Single substitutions in a nanobody against GrlR

A phenylalanine on a β-strand of the target stood out at this site, with side chains from two of the nanobody's loops gathered around it. The target was GrlR from Nitrobacteraceae, a negative regulator of type III secretion. All structures and outcomes described here were computed, and none was measured in a laboratory.

Target sequence: MLQNGLYSIAFNAGLGGSGGAGVVVLCDGVLLGGDSSLLYKGAYSQRDGKFEATVRTSRHANEIPSLFGLDEATLSFAGTIIRGDARGFGASPQVPDIRLEVHLKFRAPI

Starting nanobody: QVQLVESGGGLVQAGGSLRLSCAASGSISDVNIMGWYRQAPGKQRELVAAIGSLGGTNYADSVKGRFTLSRDNAKNTVYLQMNSLKPEDTAVYYCNVYSWGDYWGQGTQVTVSS

Predicted starting complex, target first:
Amino acid sequence: MLQNGLYSIAFNAGLGGSGGAGVVVLCDGVLLGGDSSLLYKGAYSQRDGKFEATVRTSRHANEIPSLFGLDEATLSFAGTIIRGDARGFGASPQVPDIRLEVHLKFRAPI
Amino acid sequence: QVQLVESGGGLVQAGGSLRLSCAASGSISDVNIMGWYRQAPGKQRELVAAIGSLGGTNYADSVKGRFTLSRDNAKNTVYLQMNSLKPEDTAVYYCNVYSWGDYWGQGTQVTVSS
């Protein structure tokens, strides 16, 4: 089960592409976070060892390239919860060729 | 492997409705995202709508309010109800299942005449 708390995230674009890292806070179905170029704002749900999330990204640092090359994107994620951590995959309606693999690691309670 | 069977495409007048189905079979993880993409001639493929195993949906802005995606998890089947169709909805619609692997249907033509 995903506890309310701070998570680090690691993600890879499909095709063995570039990776990245960020942080998120998960709290009662709300997801907030970011990386060096993007803010993340979204919602998540979990049931029976699974999670799903819808996340909107927006650019906060114009001088730093984003993984998607877009200023804003909406992403859908699904995955499996493993002992309080998670791994999953995601896609975006704006960039149909992008497939993400993501890993969340629990770092601290709120 | 995963096999996808699409149905429900065809020709319809503007303002009309169509309902697409996609049934997935084979070795599918119970964690997946299913939905539809579409591609019109000379355009890039775009997501139309997607739904996860827990029921979360995501729609393209251009179809929001007109199209509804639903899912029957027992049958691994998704349904796209397309209402208030416009000529710009004309495209080949592809079923997609994403779950550690990326699986695509053969596509079904939707043609909306004015």
């Amino acid at each position: 089960m995903l506890q309310n708390g701070l998570y680090s995230i690691a993600f890879n674009a499909g095709l063995g592409g570039s990776g990245g890292a960020g942080v998120v806070v998960l709290c009662d179905g709300v997801l907030l976070g970011g990386d060096s170029s993007l803010l993340y704002k979204g919602a998540y749900s979990q049931r029976d060892g699974k999670f799903e999330a819808t996340v909107r990204t927006s650019r906060h640092a114009n001088e730093i390239p984003s993984l998607f090359g877009l200023d804003e994107a909406t992403l859908s994620f699904a995955g499996t919860i493993i002992r309080g951590d998670a791994r999953g995959f995601g896609a975006s309606p704006q960039v149909p060729d992008i497939r993400l693999e993501v890993h969340l690691k629990f770092r601290a309670p709120i | 492997q995963v096999q996808l069977v699409e149905s429900g495409g065809g020709l319809v007048q503007a303002g009309g409705s169509l309902r697409l189905s996609c049934a997935a079979s084979g070795s599918i993880s119970d964690v997946n995202i299913m939905g539809w993409y579409r591609q019109a001639p000379g355009k890039q493929r775009e997501l139309v709508a997607a739904i996860g195993s827990l029921g979360g949906t995501n729609y393209a802005d251009s179809v929001k309010g007109r199209f509804t995606l639903s899912r029957d998890n027992a049958k691994n089947t998704v349904y796209l109800q397309m209402n208030s169709l416009k000529p710009e909805d004309t495209a080949v619609y592809y079923c997609n299942v994403y779950s550690w692997g990326d699986y695509w249907g053969q596509g079904t033509q939707v043609t909306v005449s004015s």

Residues are numbered sequentially along each chain, without an antibody numbering scheme. That phenylalanine, Phe89, was met by the binder's Val31 and Ile33 in CDR1 and Tyr98 and Trp100 in CDR3. CDR2 lay along the strand carrying the target's Glu52, and the binder's framework reached the loop containing the target's Pro93 and Pro96. Each step tested a substitution against the parent sequence, meaning the best design up to that point.

Step 1, G52P in CDR2, was predicted to impair binding. The binder's Gly52 had only grazed the target's Glu52, and the proline variant could not be placed with confidence. There were no new contacts to read, but this position may need either the small size or the backbone freedom of glycine.

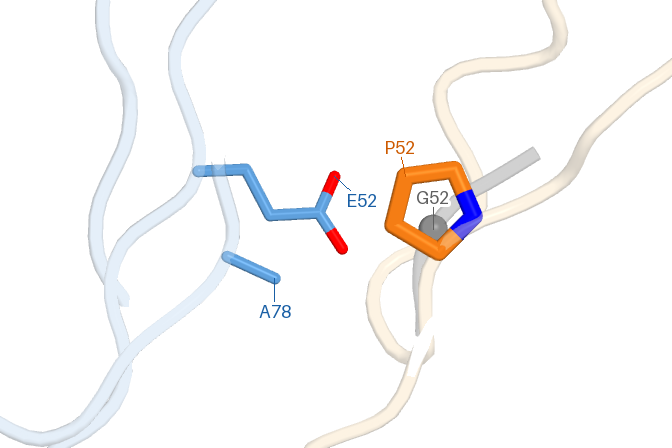
G52P near the target's Glu52 and Ala78, with the old side chain in gray, the new one in orange and target residues in blue. Throughout, dashed lines are the polar contacts of just the one model drawn; the text counts only contacts that most of the models share.

Step 2 put Y98W into CDR3, and predicted binding weakened. Tyr98 had rested against the target's Phe89, Gly90 and Arg99 and hydrogen-bonded to the backbone of its Leu100. With tryptophan, no reliable arrangement of the complex emerged, so it is only a guess that the larger ring lacked room.

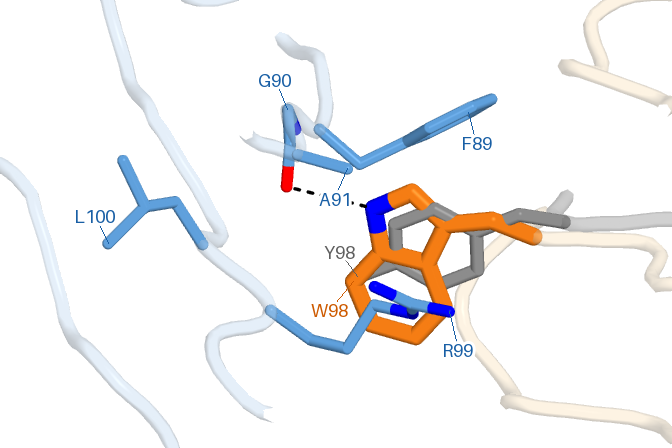
Y98W with the target's Phe89, Gly90, Ala91, Arg99 and Leu100.

In step 3, G56D in CDR2 was predicted to impair binding. The binder's Gly56 had made a backbone hydrogen bond with the target's Glu52. Aspartate kept that bond and added side-chain contact, but it brought a negative charge close to the glutamate. Repulsion probably outweighed the extra packing.

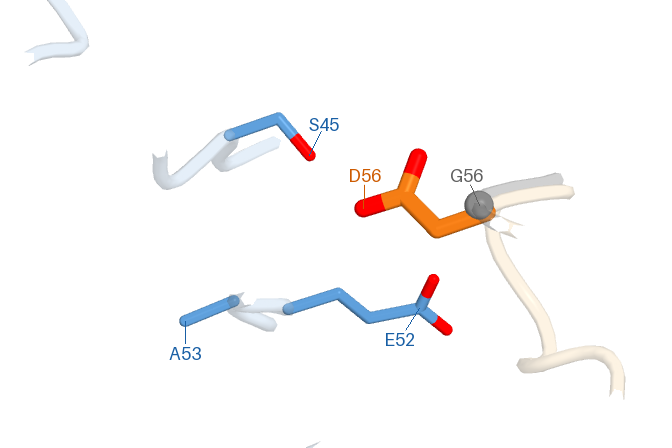
G56D beside the target's Ser45, Glu52 and Ala53.

Step 4 reversed a charge in CDR3 with D102R, which was predicted to improve binding. Asp102 had formed a salt bridge with the target's Arg99. Arginine instead packed against the target's Asp97, paired with its charge and hydrogen-bonded to the backbone of Pro96. Elsewhere, the binder's Trp104 settled against Pro96, and its Asn58 and Tyr98 gained hydrogen bonds to the target backbone, while its Asn96 lost one to Arg99. The long side chain seemed to anchor the binder to the target's loop, showing that an existing salt bridge need not be the best option. This variant became the parent sequence.

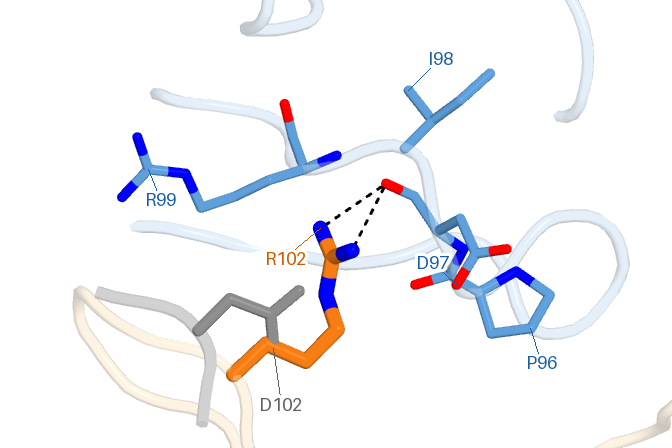
D102R with the target's Pro96, Asp97, Ile98 and Arg99.

G56I, in step 5, was predicted to impair binding severely. Isoleucine preserved the backbone bond to the target's Glu52 and touched a broad patch comprising Tyr44, Ser45, Glu52, Ala53 and Thr54. The binder's Asp61 gained a salt bridge with the target's Arg56, although the binder's Lys64 also came near that positive charge. More contact did not mean a better fit, perhaps because a bulky, branched side chain crowded the closely paired backbones.

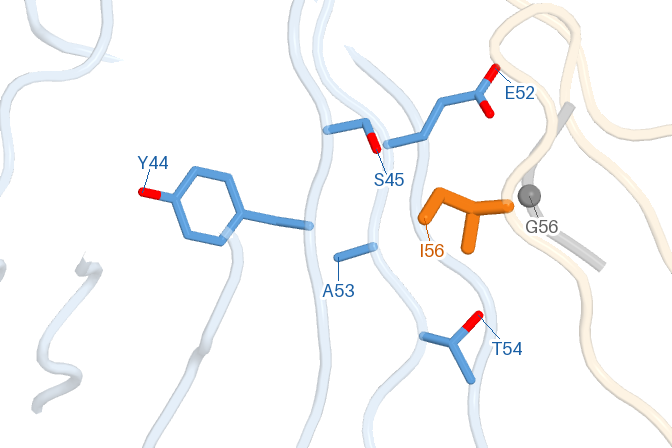
G56I among the target's Tyr44, Ser45, Glu52, Ala53 and Thr54.

Step 6 tested Y98V, and the prediction was for improved binding. Valine retained the packing against the target's Phe89 and Arg99 but gave up the tyrosine's contacts with Gly90 and Ala91, including a hydrogen bond. The binder's Tyr37 now bonded to the backbone of the target's Ser92 and the binder's Ser99 reached Phe89, while Arg102 lost its bond to Pro96. Taken with the tryptophan result, this suggested that a compact hydrophobic residue let its neighbours seat better than a large ring did. Val98 joined Arg102 in the parent sequence.

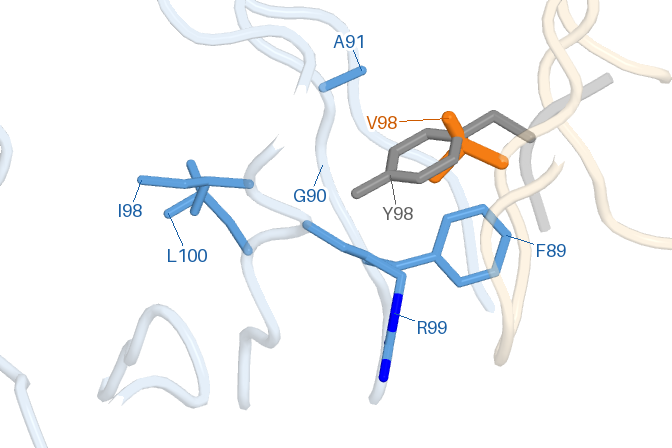
Y98V with the target's Phe89, Gly90, Ala91, Ile98, Arg99 and Leu100.

A large loss of predicted binding followed G52L in step 7. Leucine pressed against the target's Glu52 and Ser76, where glycine had made almost no contact. The binder's Leu54, however, came away from the target's Lys50 and Phe51, and Tyr37 lost its bond to Ser92, although Arg102 regained its bond to Pro96. The added side chain may have wedged CDR2 out of place. Both replacements at this position were consistent with a need for glycine.

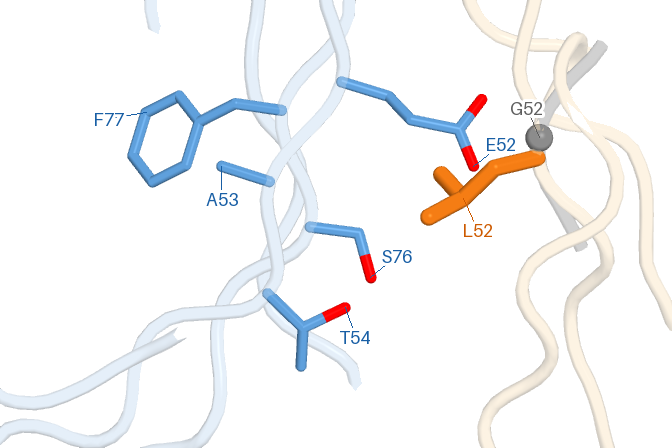
G52L with the target's Glu52, Ala53, Thr54, Ser76 and Phe77.

Step 8, G55P, was predicted to impair binding greatly. The binder's Gly55 had only brushed the target's Glu52, and the variant yielded no trustworthy complex. Proline restricts the backbone and has no amide hydrogen to donate, so it plausibly disturbed a CDR2 turn whose neighbouring residues bonded to Glu52 through their backbones.

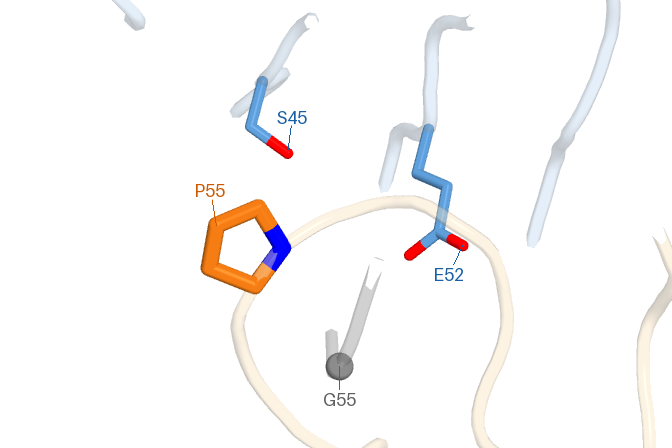
G55P laid onto the earlier design's pose, near the target's Ser45 and Glu52.

In step 9, A50R in CDR2 was predicted to impair binding sharply. Ala50 had been in slight contact with the target's Ser76. Arginine formed a salt bridge with the target's Asp28, but with the whole nanobody in a different position. A likely reading is that the original interface could not house the long, charged side chain, and the new ion pair was poor compensation.

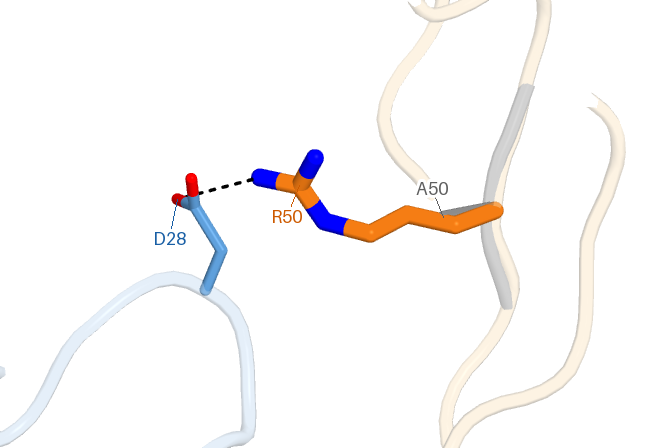
A50R with the target's Asp28, the old binder laid onto the new pose.

Step 10 lengthened a CDR1 side chain with N32Q, and modelled binding declined. Asn32 had lightly touched the target's Glu52 and Phe89, whereas glutamine only skimmed Phe89. The binder's Arg102 traded a backbone partner on the target, Asp97, for Pro96. These small shifts did not clearly explain the loss.

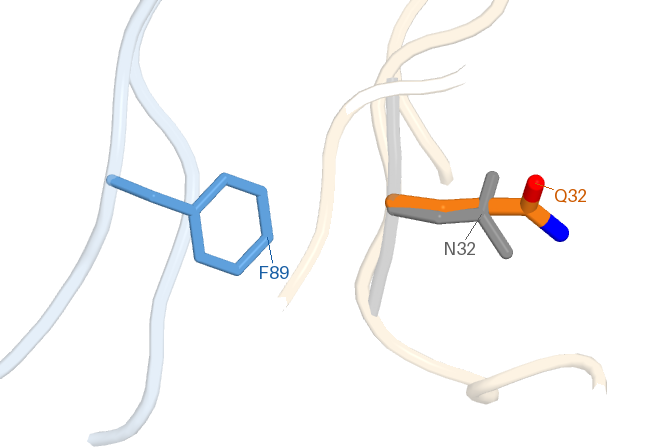
N32Q near the target's Phe89.

D30L, also in CDR1, was predicted to impair binding in step 11. Asp30 had formed a salt bridge with the target's Lys50. Leucine could not replace it and made only glancing contact with Glu52, as the nanobody adopted another orientation. The charge pair may therefore have helped to hold the original one.

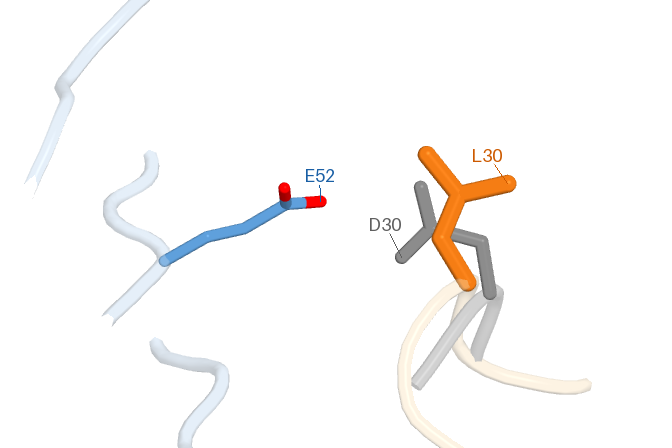
D30L with the target's Glu52, the old binder laid onto the new pose.

Step 12 trimmed the next residue with V31A, which was likewise predicted to impair binding. Val31 had lain against the target's Lys50, Ala78, Gly79 and Phe89, and alanine reached only Lys50 and Gly79. The binder also lost the Asp30 salt bridge, Ile33's contact with Phe89 and Tyr37's bond to Ser92. Arg102 made new contacts along the target's loop, apparently too little to compensate. Valine seemed to fill a space that supported the rest of CDR1.

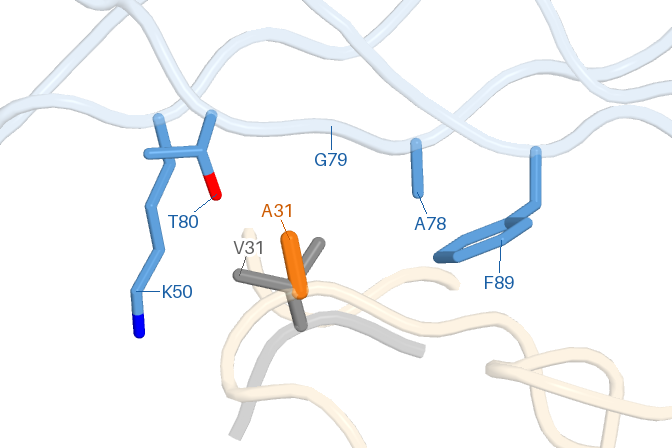
V31A with the target's Lys50, Ala78, Gly79, Thr80 and Phe89.

Step 13 restored the starting residue with R102D, and this was predicted to impair binding. Arg102 had been packing on the target's Asp97 and bonding to its backbone. Aspartate recovered the salt bridge to the target's Arg99, but the binder's Tyr37, Asn58 and Trp100 each lost a hydrogen bond. The preference for arginine thus held with Val98 present, and it appeared to involve the seating of the wider interface.

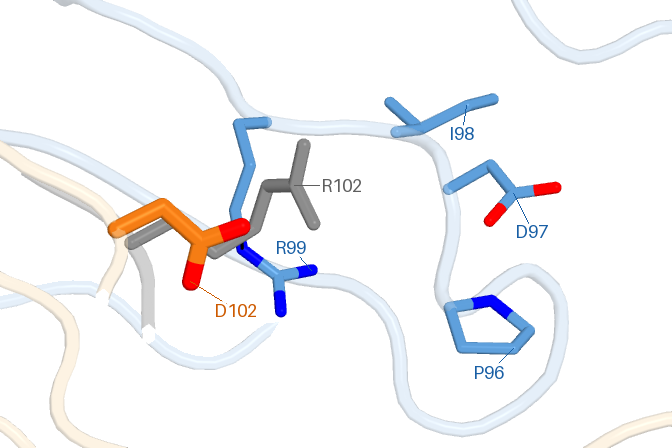
R102D with the target's Pro96, Asp97, Ile98 and Arg99.

With S99K in step 14, predicted binding fell steeply. The binder's Ser99 had sat against the target's Phe89, while lysine scarcely touched Phe89 or Arg99. The backbone bond from the binder's Trp100 to Arg99 disappeared, as did Arg102's bond to Asp97, though Arg102 gained packing on Pro96. The longer side chain may have distorted CDR3, and its positive charge was probably unwelcome near the target's arginine.

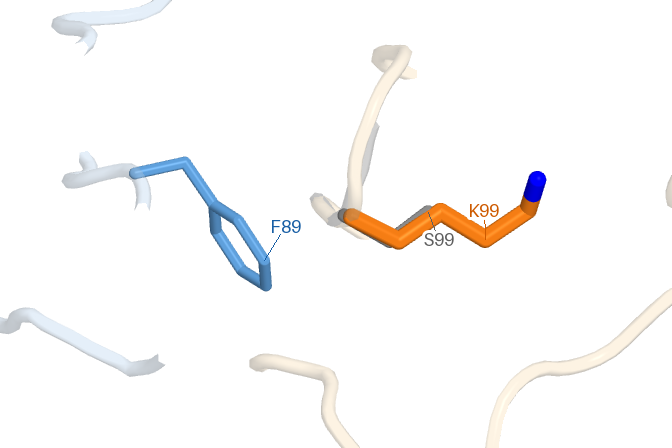
S99K beside the target's Phe89.

Step 15, G56A, was predicted to improve binding. Alanine kept the backbone bond to the target's Glu52 and added packing against that residue, and the binder's Gly55 gained its own backbone bond to it. A methyl group apparently steadied the pairing without the charge of aspartate or the bulk of isoleucine. Ala56 was carried into the parent sequence.

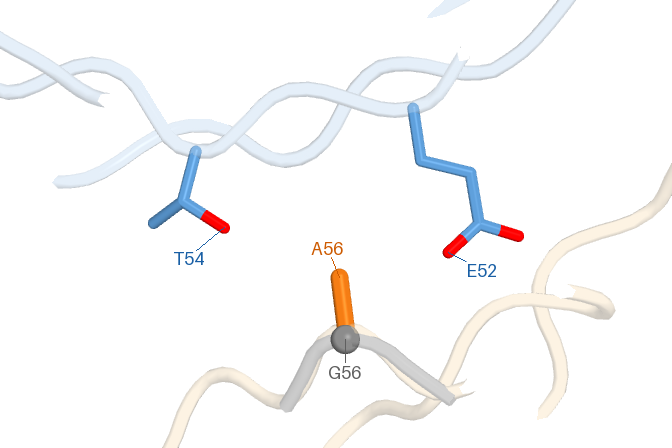
G56A with the target's Glu52 and Thr54.

In step 16, W100Y in CDR3 was predicted to impair binding. Trp100 had covered the target's Arg87, Gly88 and Phe89 and made a backbone hydrogen bond with Arg99. Tyrosine retained only the Phe89 contact, and a new backbone bond between the binder's Thr57 and the target's Thr54 evidently did not make up the difference.

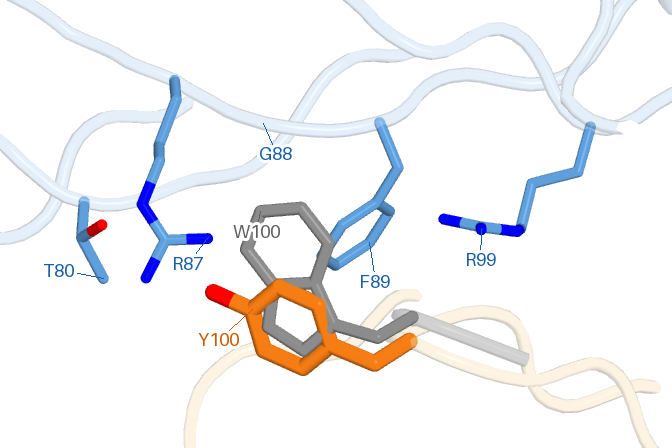
W100Y with the target's Thr80, Arg87, Gly88, Phe89 and Arg99.

W100E, in step 17, left predicted binding essentially unchanged, and the parent sequence was retained. Glutamate lost all of the tryptophan's packing, and the binder's Ser99 also left the target's Phe89, yet the backbone bond to Arg99 survived. Since tyrosine had lost that bond, it may have mattered more than the aromatic ring. Attraction to nearby target arginines might also have helped, although no salt bridge appeared.

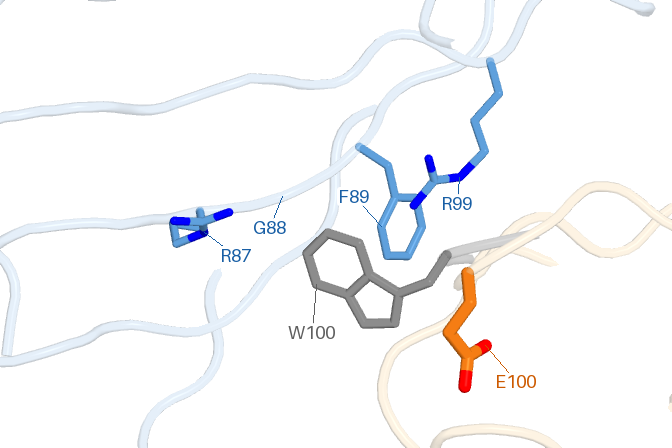
W100E with the target's Arg87, Gly88, Phe89 and Arg99.

Step 18, S99P, was predicted to impair binding heavily. Serine had contacted the target's Phe89, but the proline variant had no dependable placement. As with lysine, the substitution may have upset the CDR3 shape that let the next residue bond to the target's Arg99.

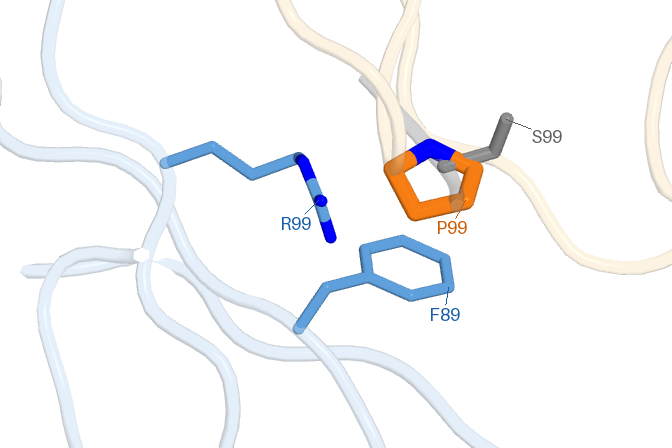
S99P laid onto the earlier design's pose, with the target's Phe89 and Arg99.

The best design overall carried G56A, Y98V and D102R. It was predicted to bind far better than the starting nanobody, and its interface was modelled with confidence.

Final nanobody: QVQLVESGGGLVQAGGSLRLSCAASGSISDVNIMGWYRQAPGKQRELVAAIGSLGATNYADSVKGRFTLSRDNAKNTVYLQMNSLKPEDTAVYYCNVVSWGRYWGQGTQVTVSS

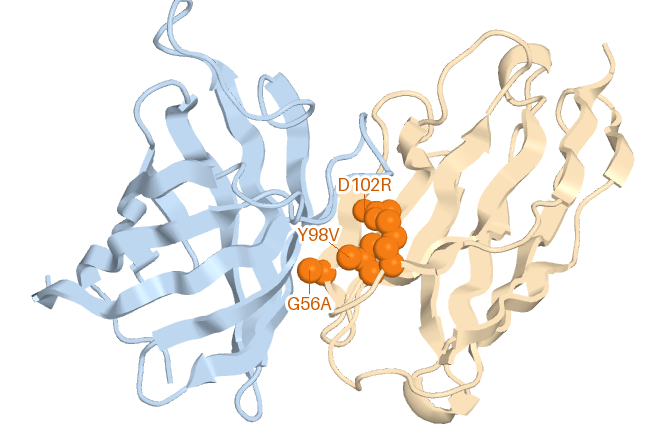
The final complex, with the target in pale blue, the binder in pale orange and the side chains that differ from the start as orange spheres.

Taken together, the predictions favored hydrophobic cover around the target's Phe89, supplied by the binder's Val31, Ile33 and a compact Val98, with an acidic Asp30 facing the target's Lys50. Along the target's Glu52, they favored backbone hydrogen bonds from binder residues 53 to 56, with Leu54 packed alongside, glycine at 52 and 55, and alanine at 50 and 56. The target's Pro96 and Asp97 were best met by arginine at binder position 102, while the framework's Tyr37, Arg45, Leu47 and Trp104 lay against the same loop. In CDR3, serine was preferred at 99, and either tryptophan or glutamate served at 100, each keeping the backbone bond to the target's Arg99. The predictions disfavored proline at binder positions 52, 55 and 99, bulky side chains at 50, 52 and 56, a negative charge at 56 and a positive one at 99.